The target is a DUF1905 domain-containing protein from Actinomycetes, and the sequence shown may be only one domain of it. The binder is a nanobody of 124 residues. Every structure and every outcome described here is computed; none has been measured at the bench.

Target sequence: MPATDKPVQEMDTTFTSQIETDGAFATFLTVPGSAELFGTRRPVKVGGTIDGHPFTATLMPSGEGPHWLPIKAALKKAVGKDKGDEVTVHLQQRLS

Starting binder sequence: QVQLVESVGGLVQPGDSLRLSCAASGPDFGKYLMAWFRQVPGKEREFVSHIFFRDATYYADSVEGRFTISRDSAKRTVYLQMNTLAPEDTAAYYCAALDYEDADDFDEGGFDSWGQGTLVTVSS

The two are predicted to dock like this:
């Protein structure tokens, strides 16, 4: 079974999370329960919305914990929020 | 763009340990996801490990429990501690870096910056 060669899978998962930072450059969200949701701690490419703004991203392994969702600069500007602010994430597709 | 230089590898016996280092130069060390890959001649480079901000780590199944990636941000250096080495670990080891803003792909093709590689040979 080619478990690693997946077509786009639709999903309908919504969560809230606070924007986190690490150093001057890294802005990200924790994706609660993501290892269980996706059945892996490997990187997972997803799409959806953050506060209604569309995005795609590769969820990053955090080791033993849930994945992190990177917020790139353009998306951060569109959402208009910063460290400590809460956003609503709607995951709509798993792309890998 | 970051420049990466790996330490000299070596010839070791099965069961030995070896520590590789990778010195990074250039601005903004903290924005990079740092990784180790390895390549047996004639094969594609394969993922070994990466380390991300807050020292989050991830390992290939074949090395988990035996290898440890770490870094020292003050020295701008990433390390790979390789324990319990076996002949199948013989390979050229490459340090790689990926800008956080470009973090769409964590396999070989997603990394922008590469060291020259360093050979580790484990006797059979």
């Amino acid at each position: 079974m080619p478990a690693t060669d997946k077509p786009v899978q639709e999903m309908d998962t919504t969560f809230t999370s606070q924007i986190e930072t690490d150093g001057a450059f890294a802005t990200f969200l924790t994706v609660p329960g993501s290892a269980e949701l996706f059945g892996t701690r490997r990187p997972v490419k997803v799409g959806g919305t953050i506060d209604g703004h569309p995005f795609t991203a590769t969820l990053m392994p955090s080791g033993e914990g849930p994945h992190w969702l990177p917020i790139k600069a353009a998306l951060k500007k569109a959402v208009g929020k910063d460290k400590g602010d809460e956003v609503t994430v709607h995951l709509q597709q798993r792309l890998s | 763009q970051v420049q990466l230089v790996e330490s000299v590898g070596g010839l070791v016996q099965p069961g030995d340990s070896l520590r590789l280092s990778c010195a990074a130069s250039g601005p903004d060390f903290g924005k990079y996801l740092m990784a180790w890959f390895r390549q047996v001649p004639g094969k594609e480079r394969e993922f070994v490990s990466h380390i991300f901000f807050r020292d989050a780590t991830y390992y290939a199944d074949s090395v988990e429990g035996r290898f440890t990636i770490s870094r020292d941000s003050a020295k701008r250096t990433v390390y790979l501690q390789m324990n319990t080495l076996a002949p199948e670990d013989t390979a050229a080891y490459y340090c790689a870096a990926l800008d956080y803003e470009d973090a769409d792909d964590f396999d070989e093709g997603g990394f922008d910056s590469w060291g020259q590689g360093t050979l580790v040979t484990v006797s059979s």

Numbering runs sequentially along each chain, so the nanobody numbers follow no antibody scheme.

In its modelled pose, the starting nanobody uses all three CDRs. In CDR1, D28 and K31 pack on the target's F25. CDR2 covers a largely apolar patch: F52 packs on the target's M60, F53 sits among D22, A26, F28 and W68, and A56 touches S62 and W68. Beside them, R54 forms a salt bridge with the target's E20, and Y58 packs on R42, P43 and P61. The framework residue D61 forms a salt bridge with the target's R42. In CDR3, Y100 packs on the target's A26, M60 and P70, while E101 packs on K72 and A73. D104 forms a salt bridge with K72, and F106 packs on P43, T58 and M60.

Each variant below is compared with the working design, meaning the best predicted design so far. A variant predicted to be better becomes the new working design; otherwise the working design stays as it is.

### F52Y

The F52Y variant's predicted grip on the target is tighter than before, and the mutation is kept. F52, in CDR2, packs only on the target's M60. Y52 keeps that contact, adds packing on P61 and W68, and its side chain hydrogen-bonds to the backbone of P61. The likely reason is that tyrosine adds a polar hydroxyl to an aromatic ring that already suits this patch. Some contacts made by A56 and Y100 are lost, evidently at an affordable cost.

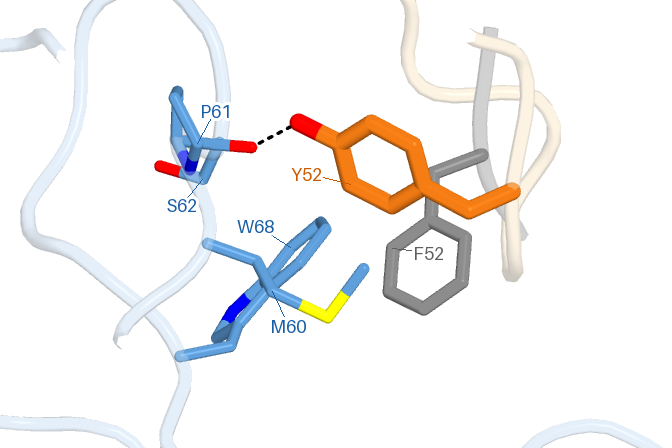
Close-up of F52Y, with the old side chain in gray, the new one in orange and the target's M60, P61, S62 and W68 in blue. Each close-up shows one of several predicted models, with close polar atoms joined by dashes; the text goes by what most predictions agree on, which may be fewer bonds.

### G30M

With G30M, binding is predicted to come out about equal to that of the working design, which stays unchanged. G30 lies in CDR1, at the margin of the contact with the target's F25. Methionine brings a much longer apolar side chain, yet it too makes only marginal contact with F25. The added bulk probably finds little surface to cover, so it brings neither gain nor harm.

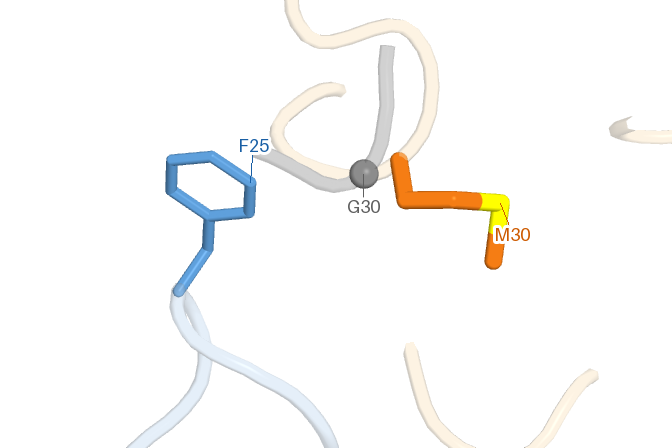
Close-up of G30M beside the target's F25.

### D28N

For D28N, binding is predicted to improve relative to the working design, and the mutation is carried forward. D28, in CDR1, packs on the target's F25, and N28 does the same. What changes is the charge: a neutral amide probably rests against an aromatic ring more comfortably than a carboxylate does. Elsewhere, the binder's D104 gains a hydrogen bond to the target's T56, while F53 loses its contact with M60.

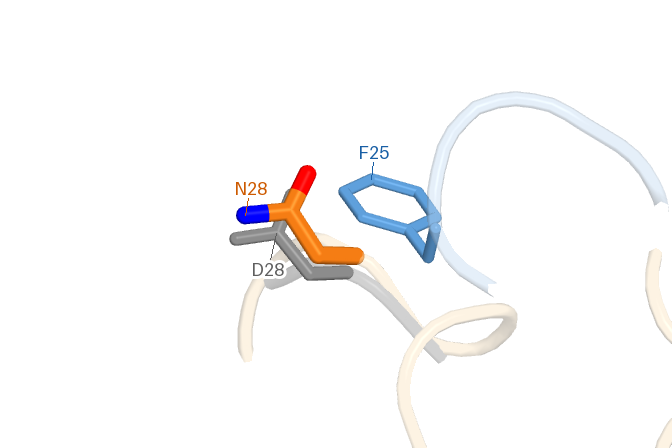
Close-up of D28N beside the target's F25.

### F53Y

What the F53Y variant does to predicted binding is reduce it, and by a large margin, so F53 stays. This CDR2 residue packs on the target's D22, A26, F28 and W68. Y53 retains all four contacts and adds M60, so lost packing at this position is not the explanation. The likelier problem is the new hydroxyl, a polar group placed among mostly apolar neighbors. The neighboring Y52 also loses its hydrogen bond to the backbone of P61.

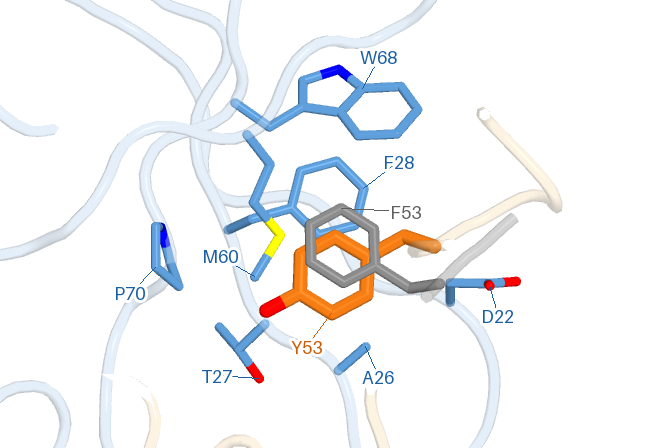
Close-up of F53Y with the target's D22, A26, T27, F28, M60, W68 and P70.

### H50M

The interface of the H50M variant is likely better than that of the working design, by prediction, and the mutation is kept. H50, in CDR2, makes only slight contact with the target's M60, whereas M50 packs on it properly. A flexible, apolar side chain plausibly suits another methionine better than the polar imidazole does. The gain comes even though D104 gives up its recent contacts with the target's T56.

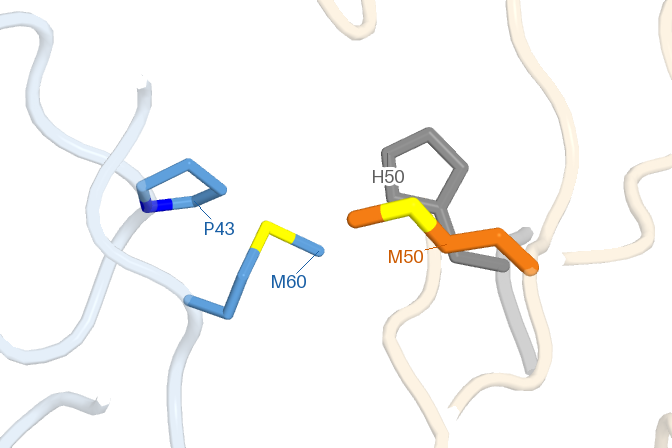
Close-up of H50M with the target's P43 and M60.

### K31Y

What is modelled here is K31Y, and it appears to impair binding to the target severely; K31 is retained. Both the lysine and the tyrosine in this CDR1 position pack on the target's F25, so an aromatic pairing is available but brings no predicted benefit. In CDR3, D104 loses its packing on K72 and F106 its packing on P70. These changes are modest, and the contacts do not really explain so large a drop.

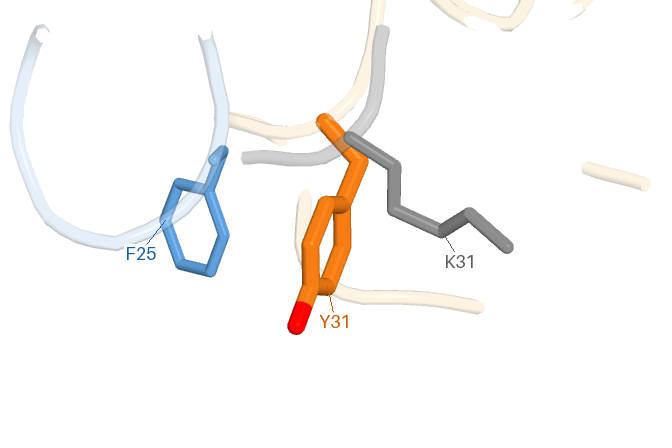
Close-up of K31Y beside the target's F25.

### A56L

The A56L variant's predicted grip is much looser than before, and the working design keeps its alanine. A56, in CDR2, packs on the target's W68. L56 still does so and also reaches S62, but its neighbors pay: Y52 loses its packing on W68, and Y58 loses R42. The larger side chain probably crowds a place where only a small one fits.

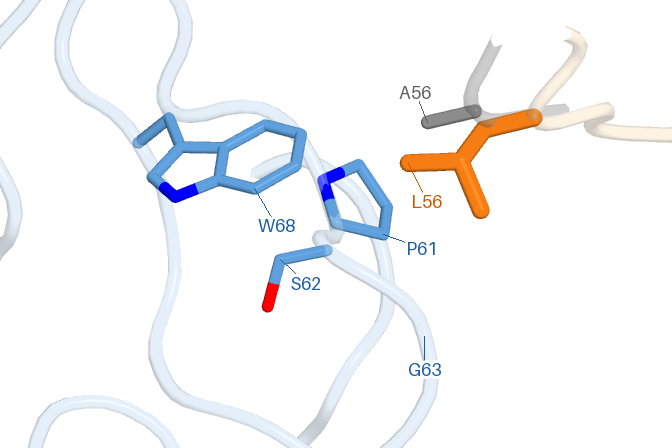
Close-up of A56L with the target's P61, S62, G63 and W68.

### F53L

With F53L, binding is predicted to come out far weaker than for the working design, so the phenylalanine stays again. In the present working design, F53 packs on the target's D22, A26, F28, M60 and W68. L53 keeps only F28 and W68. Leucine is apolar but smaller and not aromatic, so it probably leaves part of this pocket unfilled. The binder's M50 also loses its contact with the target's M60.

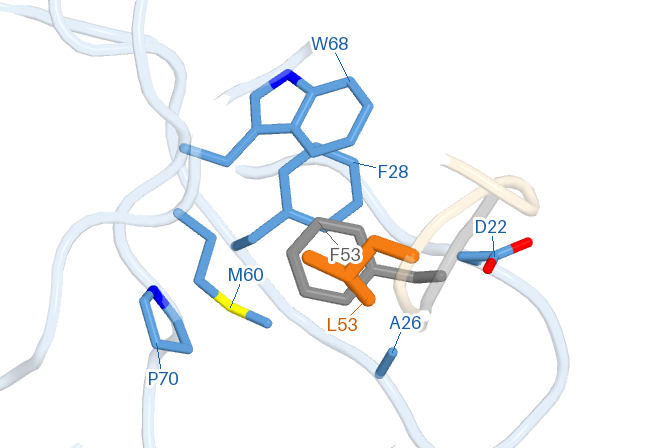
Close-up of F53L with the target's D22, A26, F28, M60, W68 and P70.

### R54S

For R54S, predicted binding deteriorates relative to the working design, which is left unchanged. R54, in CDR2, forms a salt bridge with the target's E20 and packs on D22, F28 and W68. S54 loses all of these and turns to G23 instead, through packing and a backbone-to-backbone hydrogen bond. The whole pose shifts, and N28 and K31 come away from F25. A short, neutral side chain presumably cannot replace a long, positive one near the acidic E20 and D22.

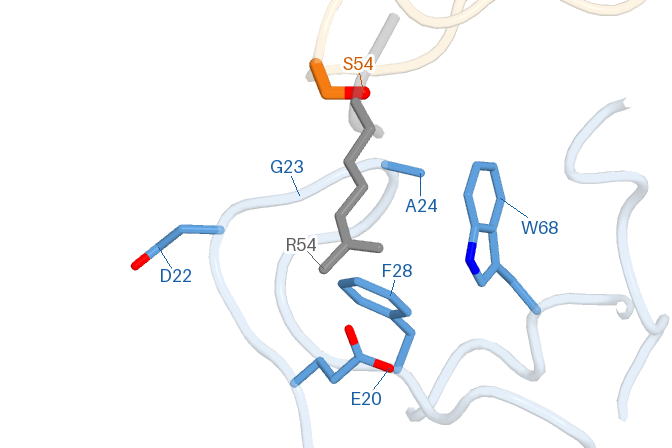
Close-up of R54S with the target's E20, D22, G23, A24, F28 and W68.

### Y58T

What the Y58T variant does to predicted binding is reduce it greatly, and Y58 stays. This CDR2 tyrosine packs on the target's R42, P43 and P61; T58 keeps no more than a slight touch on P61. The nearby salt bridge between the binder's D61 and the target's R42 also disappears. Threonine is probably too small to cover this surface.

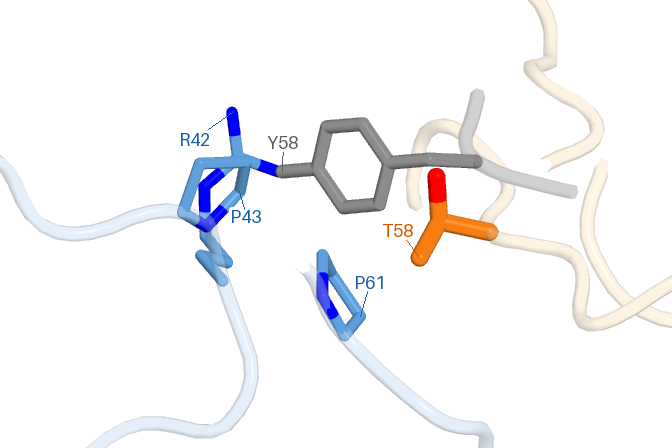
Close-up of Y58T with the target's R42, P43 and P61.

### Y58F

The interface of the Y58F variant is likely worse than that of the working design, by prediction, so the tyrosine is kept. Here the ring remains, and F58 still packs on the target's R42, P43 and P61. Only the hydroxyl is gone, which suggests that it contributes something, although no hydrogen bond to the target is seen for it. Small losses also appear in CDR3, where D104 leaves K72 and F106 leaves P70.

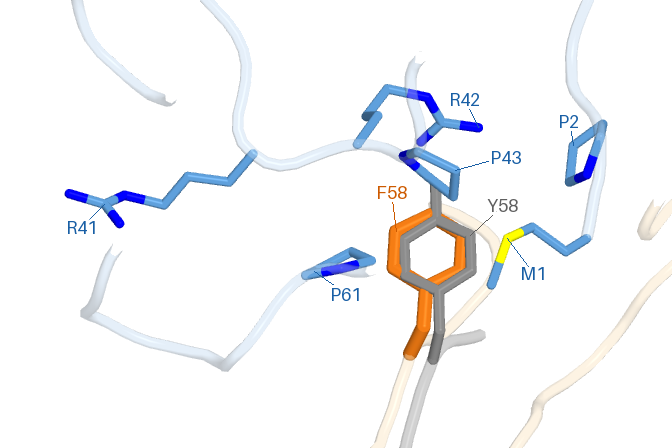
Close-up of Y58F with the target's M1, P2, R41, R42, P43 and P61.

### R54K

What is modelled here is R54K, and it appears to leave binding to the target unaffected; the arginine remains. K54 keeps the backbone hydrogen bond to the target's D22 and the packing on D22 and W68, but shows neither the salt bridge with E20 nor the contact with F28. Lysine is also long and positively charged, which may be enough beside two acidic residues.

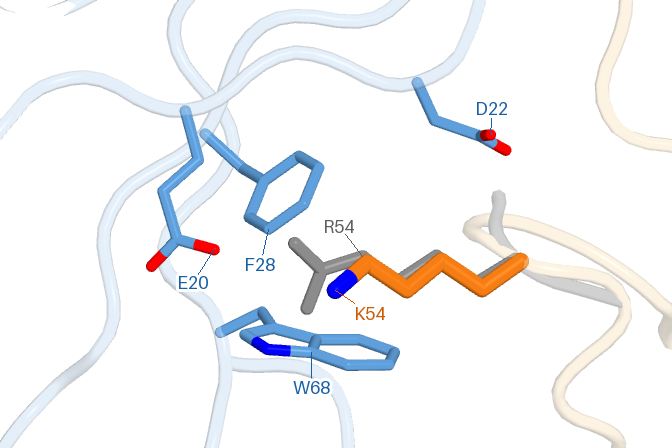
Close-up of R54K with the target's E20, D22, F28 and W68.

### Y100M with A103I and D107T

The predicted grip of the Y100M, A103I, D107T variant is tighter than before, and all three CDR3 mutations are carried forward. Y100 packs on the target's A26, while M100 only grazes F25 and A26. A103 has little contact, but I103 packs on M60 and P70. D107 gives up a salt bridge with K45, and T107 makes no steady contact in its place. The new apolar packing of I103 is a plausible source of the gain, but the three mutations arrive together and their effects cannot be separated.

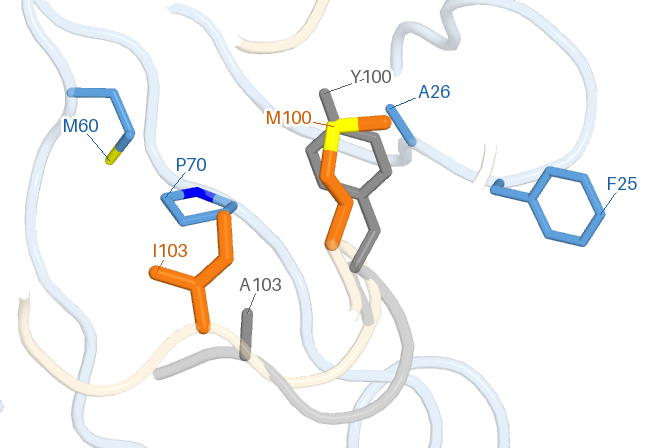
Close-up of Y100M and A103I with the target's F25, A26, M60 and P70.

### L33Y

With L33Y, binding is predicted to come out weaker than for the working design, which keeps L33. This CDR1 leucine makes slight contact with the target's M60, and Y33 makes no steady contact at all. M100 packs more firmly on F25 and A26, without making up the difference. The bulkier, more polar tyrosine probably fits poorly here.

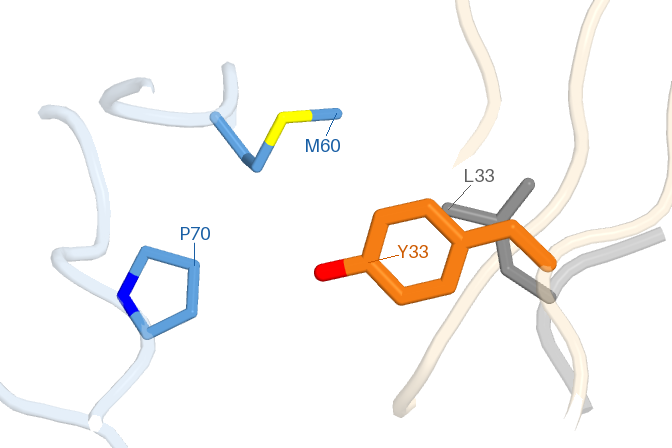
Close-up of L33Y with the target's M60 and P70.

### R54K, on the current working design

For R54K, now tested alongside the altered CDR3, predicted binding persists essentially unchanged, and R54 is again retained. K54 keeps the backbone hydrogen bond to the target's D22 and the packing on D22, F28 and W68; only the salt bridge with E20 is missing. As before, a long, positive side chain seems to be sufficient.

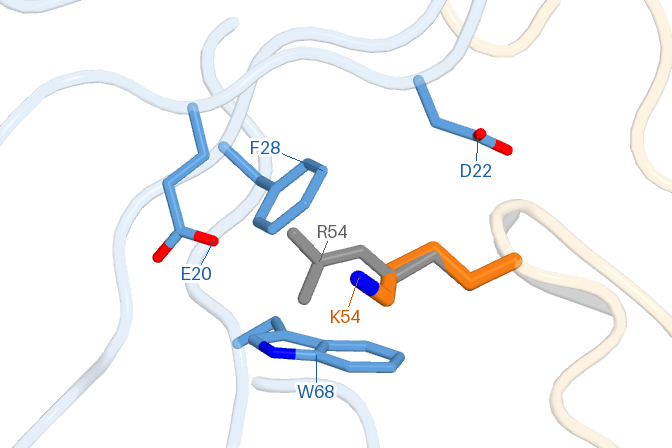
Close-up of R54K in the later design, with the target's E20, D22, F28 and W68.

### Y52F

What the Y52F variant does to predicted binding is reduce it, so Y52 stays. F52 still packs on the target's M60, P61 and W68, but the hydrogen bond to the backbone of P61 is gone. With the packing intact, the missing hydroxyl is the likeliest cause.

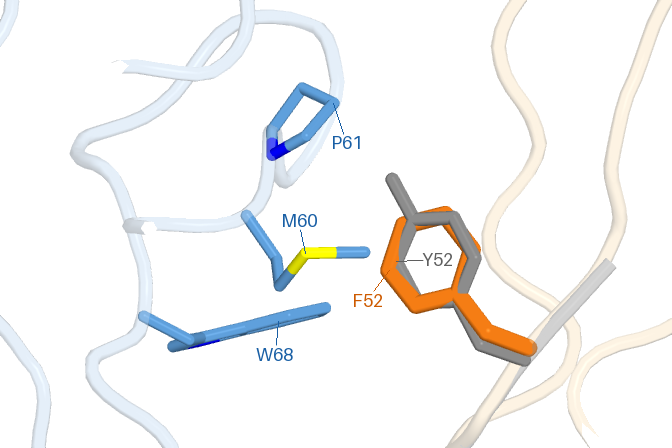
Close-up of Y52F with the target's M60, P61 and W68.

### G30F with R54T and I103T

The interface of the G30F, R54T, I103T variant is likely far worse than that of the working design, by prediction, and none of the three is kept. In the working design, G30 lies near the target's F25, R54 engages E20, D22, F28 and W68, and I103 packs on M60 and P70. For the variant, the model settles on no reliable placement, so its new contacts cannot be read. Losing the charge at 54 and apolar bulk at 103 may both hurt, but the shares cannot be divided.

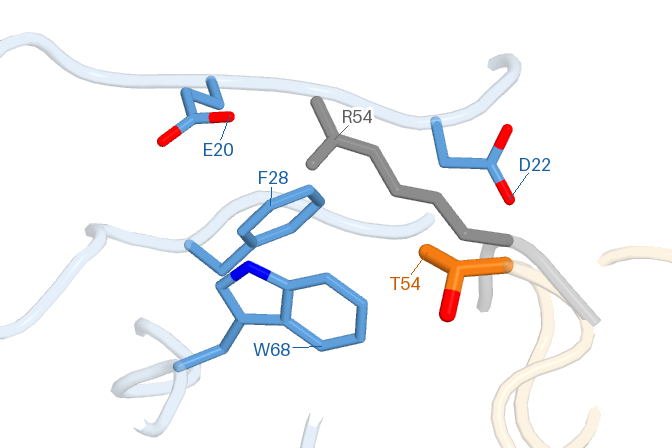
Close-up of R54T, laid onto the earlier design's pose, with the target's E20, D22, F28 and W68.

### The final design

The best design overall is the working design that carries D28N, H50M, F52Y, Y100M, A103I and D107T. Its binding is predicted to be far better than that of the starting nanobody, and its modelled interface is a confident one.

Final binder sequence: QVQLVESVGGLVQPGDSLRLSCAASGPNFGKYLMAWFRQVPGKEREFVSMIYFRDATYYADSVEGRFTISRDSAKRTVYLQMNTLAPEDTAAYYCAALDMEDIDDFTEGGFDSWGQGTLVTVSS

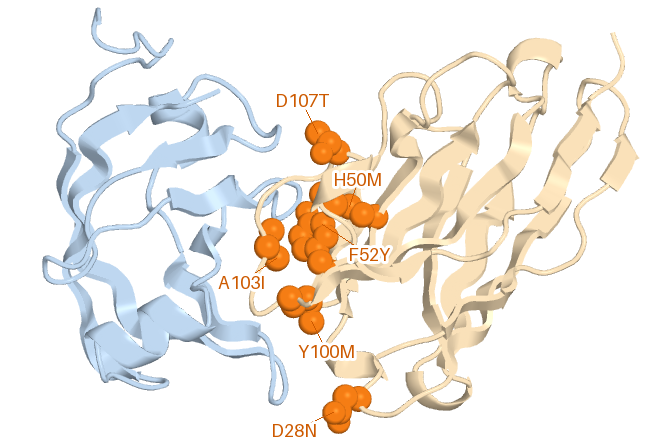
The whole final complex, with the target in pale blue, the binder in pale orange and the side chains that differ from the start as orange spheres.

### What this target wants from a binder

The predictions favor a CDR2 that carries most of the interface. Position 53 needs phenylalanine to fill the pocket around the target's A26, F28, M60 and W68; an added hydroxyl or a smaller leucine is strongly disfavored. Position 52 wants tyrosine, for both its ring and its hydrogen bond to the backbone of P61. Position 58 also wants tyrosine, though the role of its hydroxyl is less clear. Position 50 favors apolar methionine against M60, and position 56 should stay small.

Near the acidic E20 and D22, position 54 favors a long, positive side chain. Arginine and lysine come out alike, so the salt bridge seen with arginine does not appear essential, while serine is worse.

In CDR1, a neutral asparagine at 28 is preferred over aspartate beside F25, lysine at 31 over tyrosine, and leucine at 33 over tyrosine. Position 30 tolerates methionine but gains nothing from it.

In CDR3, methionine at 100, isoleucine at 103 and threonine at 107 are favored as a set; which of them matters most remains open. Overall, the predictions advise matching apolar surface with well-fitted apolar side chains, adding a hydroxyl only where it finds a partner, and avoiding bulk where space is short.